Target, a YchJ-like middle NTF2-like domain-containing protein from Actinomycetes: MTVEEPATAEALMRSRFRAFRDGDAAWLLRTWHPTTAPESLDLTGGPDWRGLQIVDTEAGGPDDTTGIVEFRATYRQSDGGIGVQHERSRFVREDGRWFYVDGDVT

Starting design, a minibinder of 74 residues: SKLLRALIFFGLNKNGDLVMRLVAKRPSREELRAFIKRILEKYPNITYDQLFKAFKKYGVSEEDFAEVYRELQQ

A model of the two together, with the target as the first chain:
């Protein structure tokens, strides 16, 4: 993987999950579409992320300009149990770069 | 607080909208209170409408939101 340019929406999603896990707000903001991005991002006290499962994708490939990634992200709950976030996230490709736009949590 | 683990992120965009993500819809009343309190600590000038607009997307009724918001102002 090149450091700066994930080739697919899925690759971008995986890099953003790592950024959430590591508290890398700069990577999250850099890869966020300007129309939807916050100006700053508070990640304080968030989930103890454990794993990511890509459930499905719709487009988002190397030749696409839009993509959807459906995923389940697991995190350790305070009682030792496993919590699951389920989301469908929208991505667009502009000027050769993939950007996260928004997502629907279920 | 352990409840804040369900708040993935939050921030304001250039239009003043609260951008946030919860782990799931319909937070408990206790979770809602913790989330609003934390956001108010970061953004003391955020308005009722900015907050409710964001929480409404997670299935929070205005009645429940207003009640919790009012409690936090005491």
């Amino acid at each position: 993987m090149t450091v700066e340019e994930p080739a697919t929406a899925e690759a971008l999603m995986r890099s953003r999950f790592r950024a959430f896990r590591d508290g890398d707000a700069a990577w999250l903001l850099r890869t966020w579409h300007p129309t939807t991005a916050p100006e700053s991002l508070d990640l304080t006290g968030g989930p103890d992320w454990r794993g990511l499962q890509i459930v499905d994708t719709e487009a988002g490939g190397p030749d696409d300009t839009t993509g959807i990634v459906e995923f389940r992200a697991t995190y350790r709950q305070s009682d030792g149990g496993i919590g699951v976030q389920h989301e469908r996230s929208r991505f667009v490709r502009e000027d050769g770069r993939w950007f996260y736009v928004d997502g629907d949590v279920t | 607080s352990k409840l804040l683990r369900a708040l993935i992120f939050f921030g304001l965009n250039k239009n003043g909208d609260l951008v946030m993500r919860l782990v799931a819809k319909r937070p408990s009343r206790e979770e809602l209170r913790a989330f609003i309190k934390r956001i108010l600590e970061k953004y003391p000038n955020i308005t009722y409408d900015q907050l409710f607009k964001a929480f409404k997307k997670y299935g929070v009724s205005e009645e429940d939101f207003a009640e919790v918001y009012r409690e936090l102002q005491q």

The site combined a long target loop with a group of aromatic side chains. The binder's first strand ran along that loop, its Phe10 and Leu12 forming backbone hydrogen bonds with target Asp42 and Glu39. Binder Ile8 and Phe9 lay against a largely hydrophobic surface that included target Phe20, Trp32, Leu41, Pro47 and Trp49. Binder Arg21 reached target Glu87 and Tyr100, binder Val23 rested on target Tyr75, and Arg38 and Lys42 of the binder's first helix formed salt bridges with target Asp42.

All structures and outcomes here were computed, and no binding was measured. Each design was compared with the template, meaning the best design up to that point.

Lys25Pro, in a binder loop, was predicted to improve binding. The lysine had only grazed target Val105, whereas proline settled against both Val105 and Thr106. Its compact, rigid ring probably offered a better packing surface than a mobile, charged chain. This design became the template.

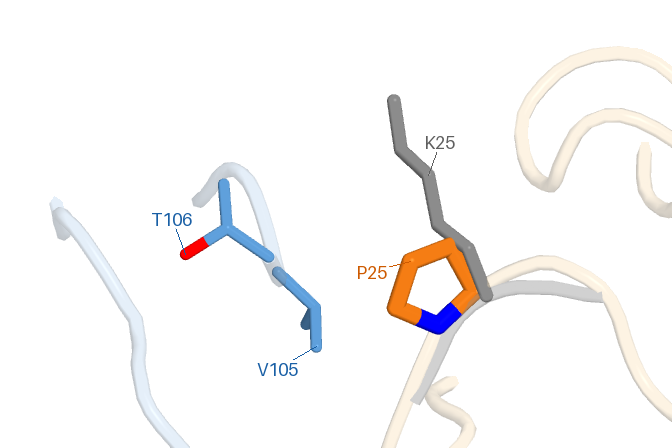
Lys25Pro beside target Val105 and Thr106, with the old side chain gray, the new one orange and target residues blue. In every panel, a dashed line is a polar contact in that particular model; the discussion ignores those that don't recur across predictions.

With Phe10Glu + Lys14His, predicted affinity fell sharply. Phe10 had lain against target Asp42 and bonded to its backbone. Glutamate did neither and put a negative charge beside that aspartate, while histidine kept little of the lysine's contact with target Glu39. Repulsion where the two backbones paired was a plausible cause. The template was unchanged.

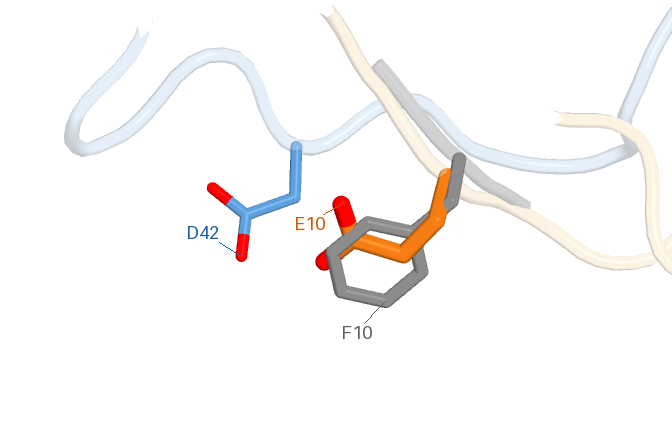
Phe10Glu beside target Asp42.

Ile8Val + Phe9Ile was predicted to bind far worse and was dropped. In the first strand, valine kept the hydrophobic partners of Ile8 but fell short of target Gln85. Isoleucine at position 9 traded target Trp32 for Leu43, and binder Arg21 came off target Val105. Both edits preserved hydrophobicity, so shape may have mattered, though this design could not separate their effects.

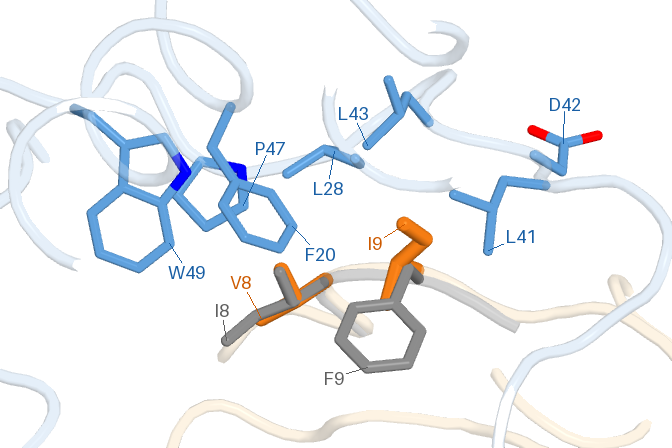
Ile8Val + Phe9Ile among target Phe20, Leu41, Leu43, Pro47 and Trp49.

The modelled interface deteriorated greatly with Leu3Arg + Ile8Tyr + Gly11Thr, leaving the template in place. Leu3, in the binder's opening loop, had rested on target Gln77 and Asp79, but arginine found no lasting partner. Tyrosine still occupied the hydrophobic patch and threonine met target Pro38, yet binder Ala6 left target Pro47 and binder Phe10 lost its packing and backbone bond to target Asp42. The added bulk may have displaced the strand.

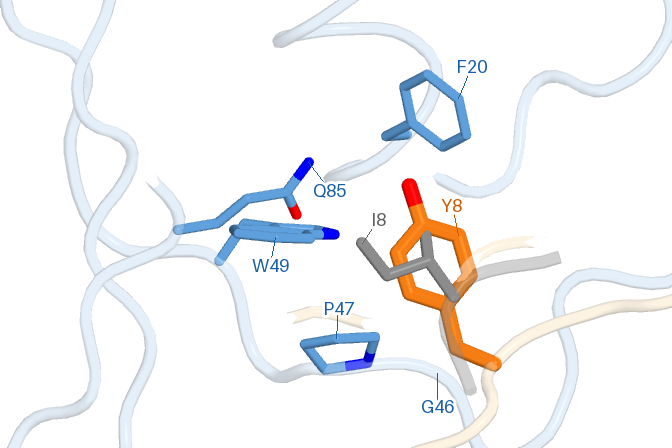
Ile8Tyr among target Phe20, Gly46, Pro47, Trp49 and Gln85.

Asn13Tyr + Lys14Arg + Arg21Gln was predicted to be highly damaging and was discarded. The binder could not be placed reliably, so its new contacts were unknown. In the template, Asn13 and Lys14 lay near target Glu39, while Arg21, on the second strand, formed salt bridges with target Glu87 and Asp102. Neutral glutamine could not supply that charge pairing, which was one possible contributor.

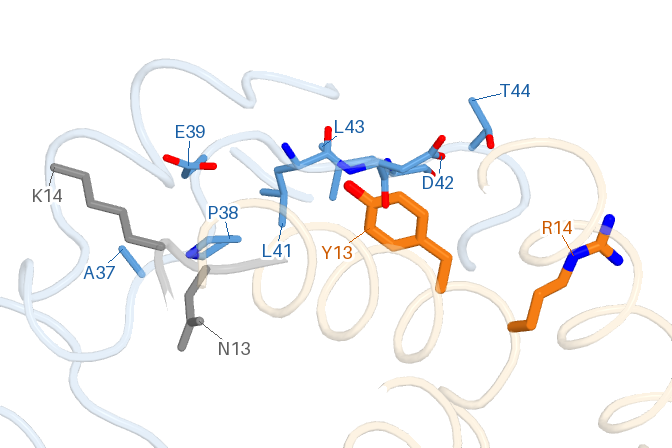
Asn13Tyr and Lys14Arg laid onto the template's pose, with target Ala37, Pro38, Glu39 and Asp42.

Predicted affinity rose with Leu3Pro + Ile8Val, and both edits entered the template. Proline kept the contacts with target Gln77 and Asp79, perhaps while stiffening the loop. Valine again sat on target Phe20, Pro47 and Trp49 without reaching Gln85. Binder Arg21 gained a hydrogen bond to the backbone of target Gly103, and binder Tyr58 left target Val105. Since Val8 was acceptable here, the earlier loss with Ile8Val + Phe9Ile more likely involved Ile9.

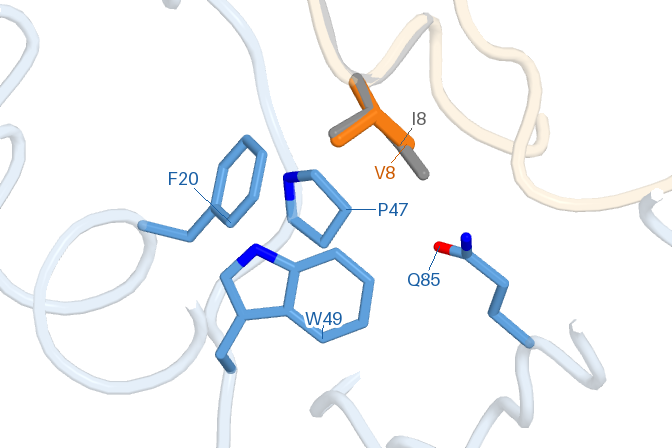
Ile8Val among target Phe20, Pro47, Trp49 and Gln85.

Ala6Lys + Phe9Gly + Val23Pro was predicted to bind better and was carried forward. Lys6 extended its loop's contact from target Pro47 to Gly46 as well, and Pro23 stayed on target Tyr75. Glycine gave up the phenylalanine's packing against target Phe20, Trp32 and Leu41, but binder Val19 and Arg21 now reached Trp32. This repacking may have offset the missing ring, although it brought Arg21 near the positive charge of target Arg16. No single edit could be credited.

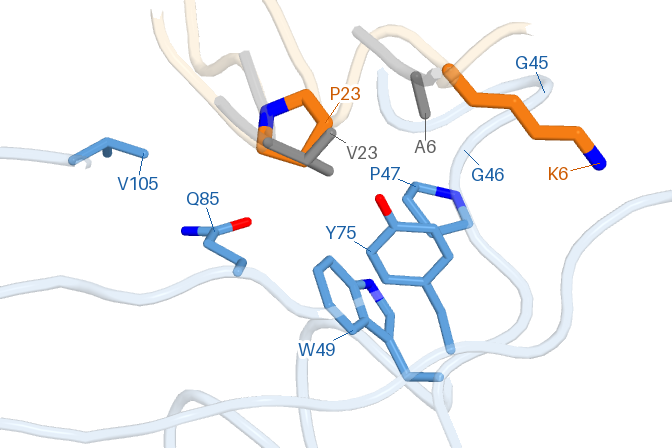
Val23Pro and Ala6Lys with target Gly46, Pro47, Trp49, Tyr75 and Gln85.

Pro23Arg was predicted to impair binding severely, so proline stayed. Arginine kept the packing on target Tyr75, added a hydrogen bond to it and reached target Gln85. However, binder Pro3 lost target Gln77 and Asp79, and binder Lys6 lost target Gly46. This lone edit showed that local gains could come with losses elsewhere, probably because the long side chain crowded out the binder's opening loop.

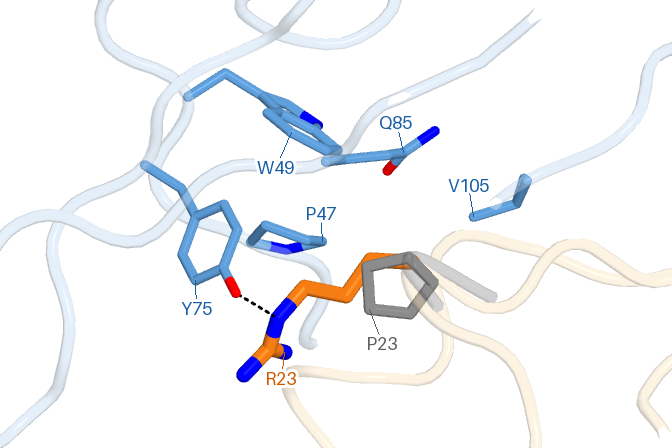
Pro23Arg among target Pro47, Trp49, Tyr75, Gln85 and Val105.

For Leu7Arg + Phe10Tyr + Asn13Glu, predicted affinity fell steeply, and none of the edits was kept. No dependable arrangement of the complex emerged. Leu7 and Asn13 had only skimmed the long target loop, whereas Phe10 had been bonded to the backbone of target Asp42. The old contacts did not reveal which change was responsible.

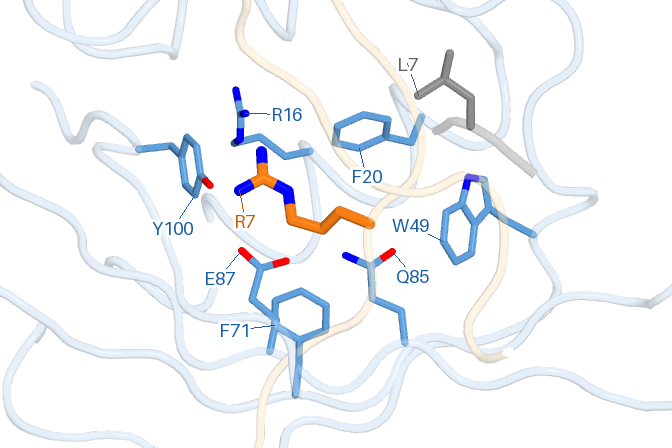
Leu7Arg laid onto the template's pose, with target Arg16, Phe20, Trp49, Gln85 and Glu87.

Pro3Glu + Phe10Leu + Arg38Lys was predicted to bind worse and was set aside. Glutamate made hydrogen bonds to target Ser78 and the backbone of Asp79, but brought its charge close to that aspartate. Leu10 preserved the backbone bond to target Asp42 without the ring's packing. Lys38, though still positive, exchanged the salt bridge with Asp42 for a bond to the backbone of target Thr44. The new hydrogen bonds apparently did not repay these costs.

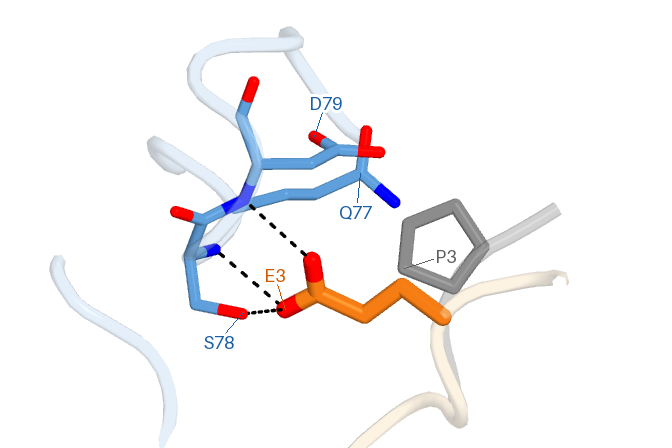
Pro3Glu beside target Gln77, Ser78 and Asp79.

Leu7Tyr + Arg38Met made the modelled interface deteriorate markedly, and the template stood. Tyrosine gained a hydrogen bond to the backbone of target Thr44, but uncharged methionine lost the salt bridge to target Asp42. Binder Lys42 also stopped packing against that aspartate, and binder Val8 left target Pro47. Both replacements of Arg38 had thus accompanied a decline, suggesting that its salt bridge helped anchor the helix.

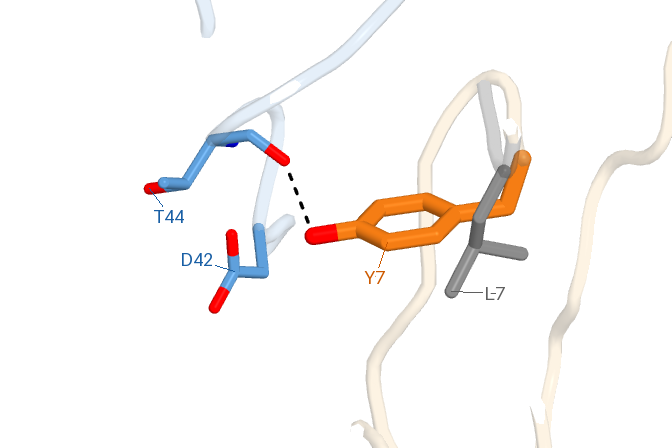
Leu7Tyr beside target Asp42 and Thr44.

Lys6Arg + Pro23Leu + Lys42Ala was predicted to be very damaging and was not retained. Leucine spread from target Tyr75 onto Pro47, Trp49 and Gln85, while Arg6 had no stable contact and binder Pro3 again left target Gln77 and Asp79. Alanine also removed a salt bridge to target Asp42. Gains elsewhere, including a hydrogen bond from binder Tyr43 to target Ser40, seemed too small to compensate.

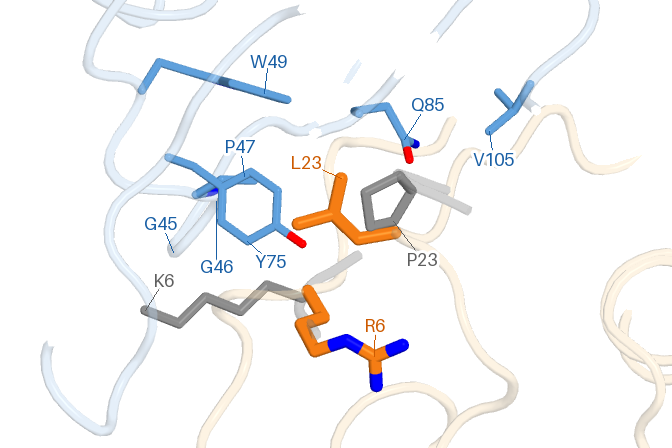
Pro23Leu and Lys6Arg with target Gly46, Pro47, Trp49, Tyr75 and Gln85.

Val8Tyr + Gly9Arg + Pro23Gln was predicted to bind much worse, so the template remained. The binder's position was too uncertain for contacts to be read. All three edits enlarged compact residues, including the valine on target Phe20, Pro47 and Trp49 and the proline on target Tyr75, making overcrowding a reasonable guess.

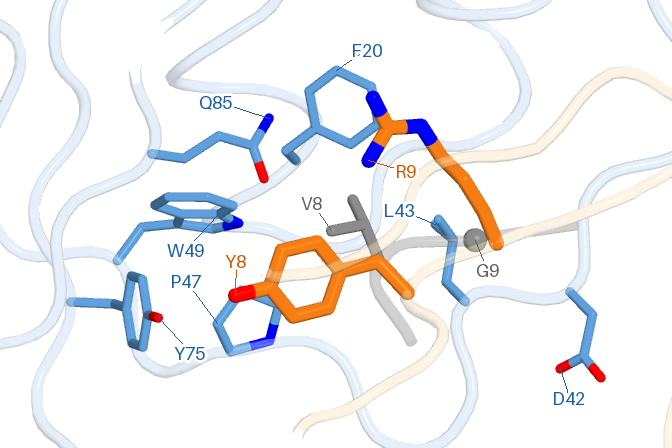
Val8Tyr and Gly9Arg with target Phe20, Asp42, Leu43, Pro47 and Trp49.

With Gly9Phe + Pro25Glu, predicted affinity fell, and both edits were dropped. The restored phenylalanine regained target Phe20, Trp32 and Leu41, but binder Val19 and Arg21 lost Trp32, as though these were alternative ways of covering it. Glutamate gave up the proline's contact with target Thr106 and only brushed Val105. That loss fitted the earlier benefit of Pro25, although the share due to Phe9 was unresolved.

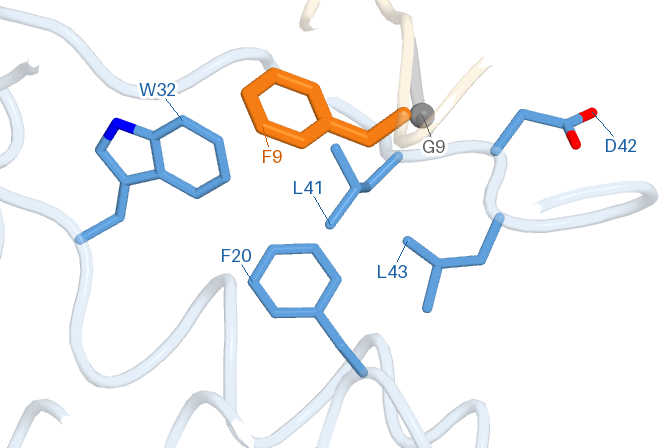
Gly9Phe among target Phe20, Trp32, Leu41, Asp42 and Leu43.

Lys6Pro + Gly9Ala + Pro23Ala was predicted to be tolerated, roughly matching the template without replacing it. Pro6 kept target Pro47 and exchanged Gly46 for Tyr75. Ala9 touched target Leu41, and Ala23 remained on Tyr75. Small nonpolar side chains seemed able to share this space without disturbing their neighbours.

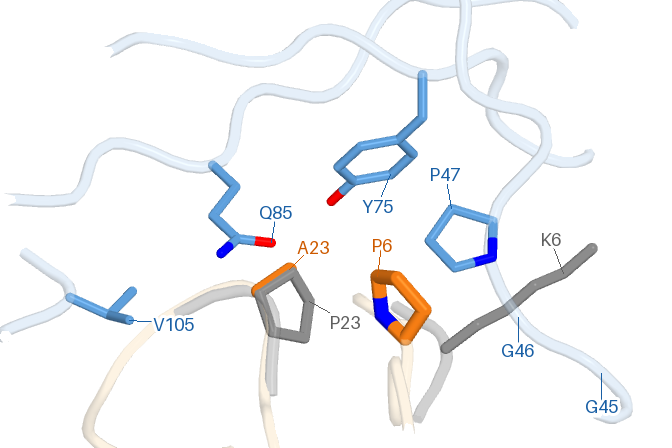
Pro23Ala and Lys6Pro with target Gly46, Pro47, Tyr75 and Gln85.

Lys14Asn + Pro23Asn was predicted to impair binding greatly and was discarded. Asn14 still lay against target Glu39. Asn23 behaved like the earlier arginine, bonding to target Tyr75 and reaching Gln85, while binder Pro3 lost target Gln77 and Asp79 and binder Lys6 lost target Gly46. The repeated pattern pointed to position 23, where even a modest polar side chain appeared disruptive.

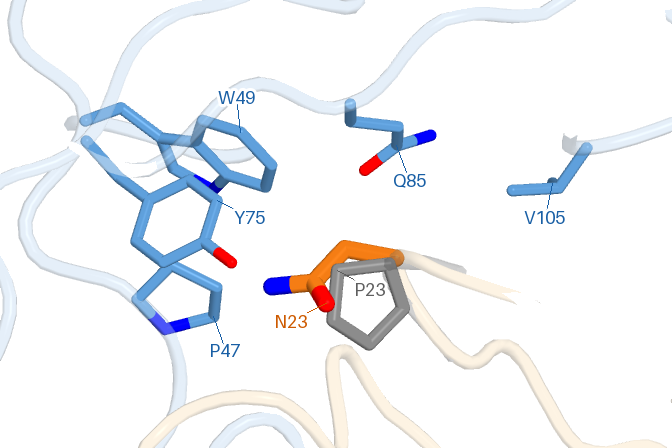
Pro23Asn among target Pro47, Trp49, Tyr75, Gln85 and Val105.

The modelled interface deteriorated with Arg21Gln + Pro23Ile, which was not kept. Glutamine retained the packing on target Trp32 and the hydrogen bond to Tyr100, and escaped the like charge of target Arg16, but lost the salt bridge to Glu87. Isoleucine spread onto target Pro47, Trp49 and Gln85, as leucine had. Binder Lys2 gained target Ser78, yet the same Pro3 and Lys6 contacts disappeared. Either edit could have contributed.

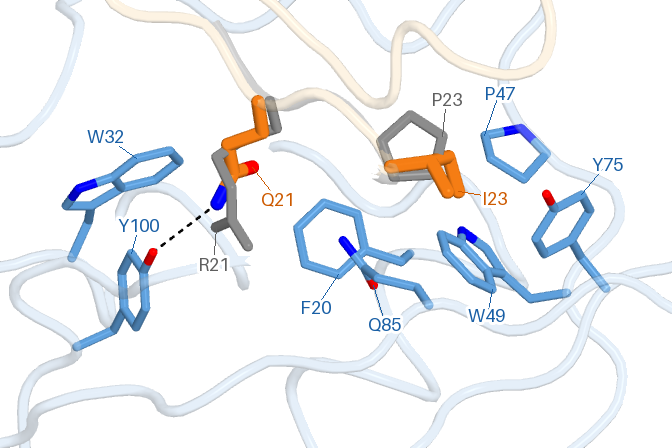
Pro23Ile and Arg21Gln with target Trp32, Pro47, Trp49, Tyr75, Gln85 and Tyr100.

Leu7Ile + Lys14Glu left predicted affinity about the same, and the template was retained. Like leucine, Ile7 merely skimmed target Gly45, Gly46 and Pro47. Glu14 still rested on target Glu39 despite their like charges, perhaps because water screened the repulsion at this loop position.

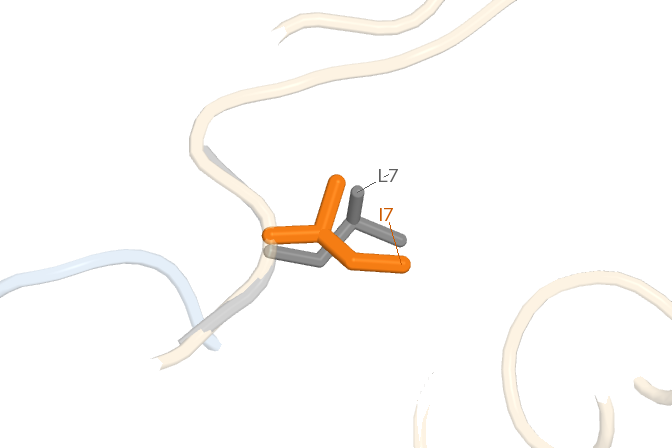
Leu7Ile, with no target residue near enough to be drawn.

The best design overall therefore carried Leu3Pro + Ala6Lys + Ile8Val + Phe9Gly + Val23Pro + Lys25Pro. It was predicted to bind far better than the starting design, and its interface was modelled with confidence.

Its sequence: SKPLRKLVGFGLNKNGDLVMRLPAPRPSREELRAFIKRILEKYPNITYDQLFKAFKKYGVSEEDFAEVYRELQQ

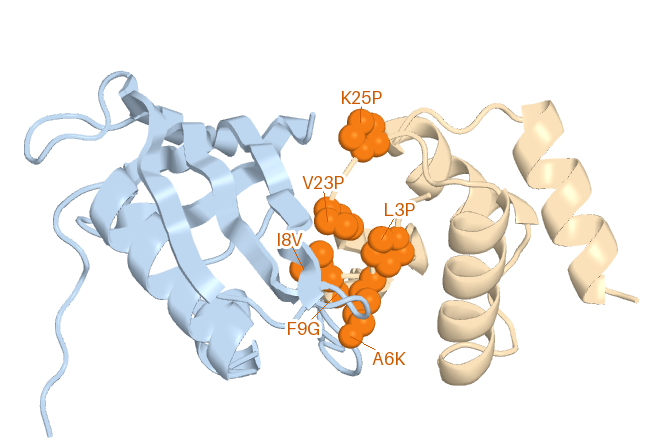
The final complex, with the target pale blue, the binder pale orange and side chains that differ from the start as orange spheres.

The predictions favored a binder strand bonded through Phe10 and Leu12 to the backbone of target Asp42 and Glu39, with binder Arg38 and Lys42 supplying positive charge around Asp42. They also favored keeping binder Arg21 against target Trp32, Glu87 and Tyr100. Compact side chains suited much of the packing: valine at binder position 8 on target Phe20, Pro47 and Trp49, proline at 3 on target Gln77 and Asp79, and proline at 25 on target Val105 and Thr106. Lysine or proline served at binder position 6, glycine or alanine at 9, and proline or alanine at 23.

The changes to avoid, on these predictions, were glutamate at binder positions 3, 10 or 25, tyrosine at 8, loss of the salt bridges to target Asp42, and side chains at 23 that reached past target Tyr75 to Gln85. Only Lys25Pro and Pro23Arg were tested alone, so the other preferences were inferred from combined edits.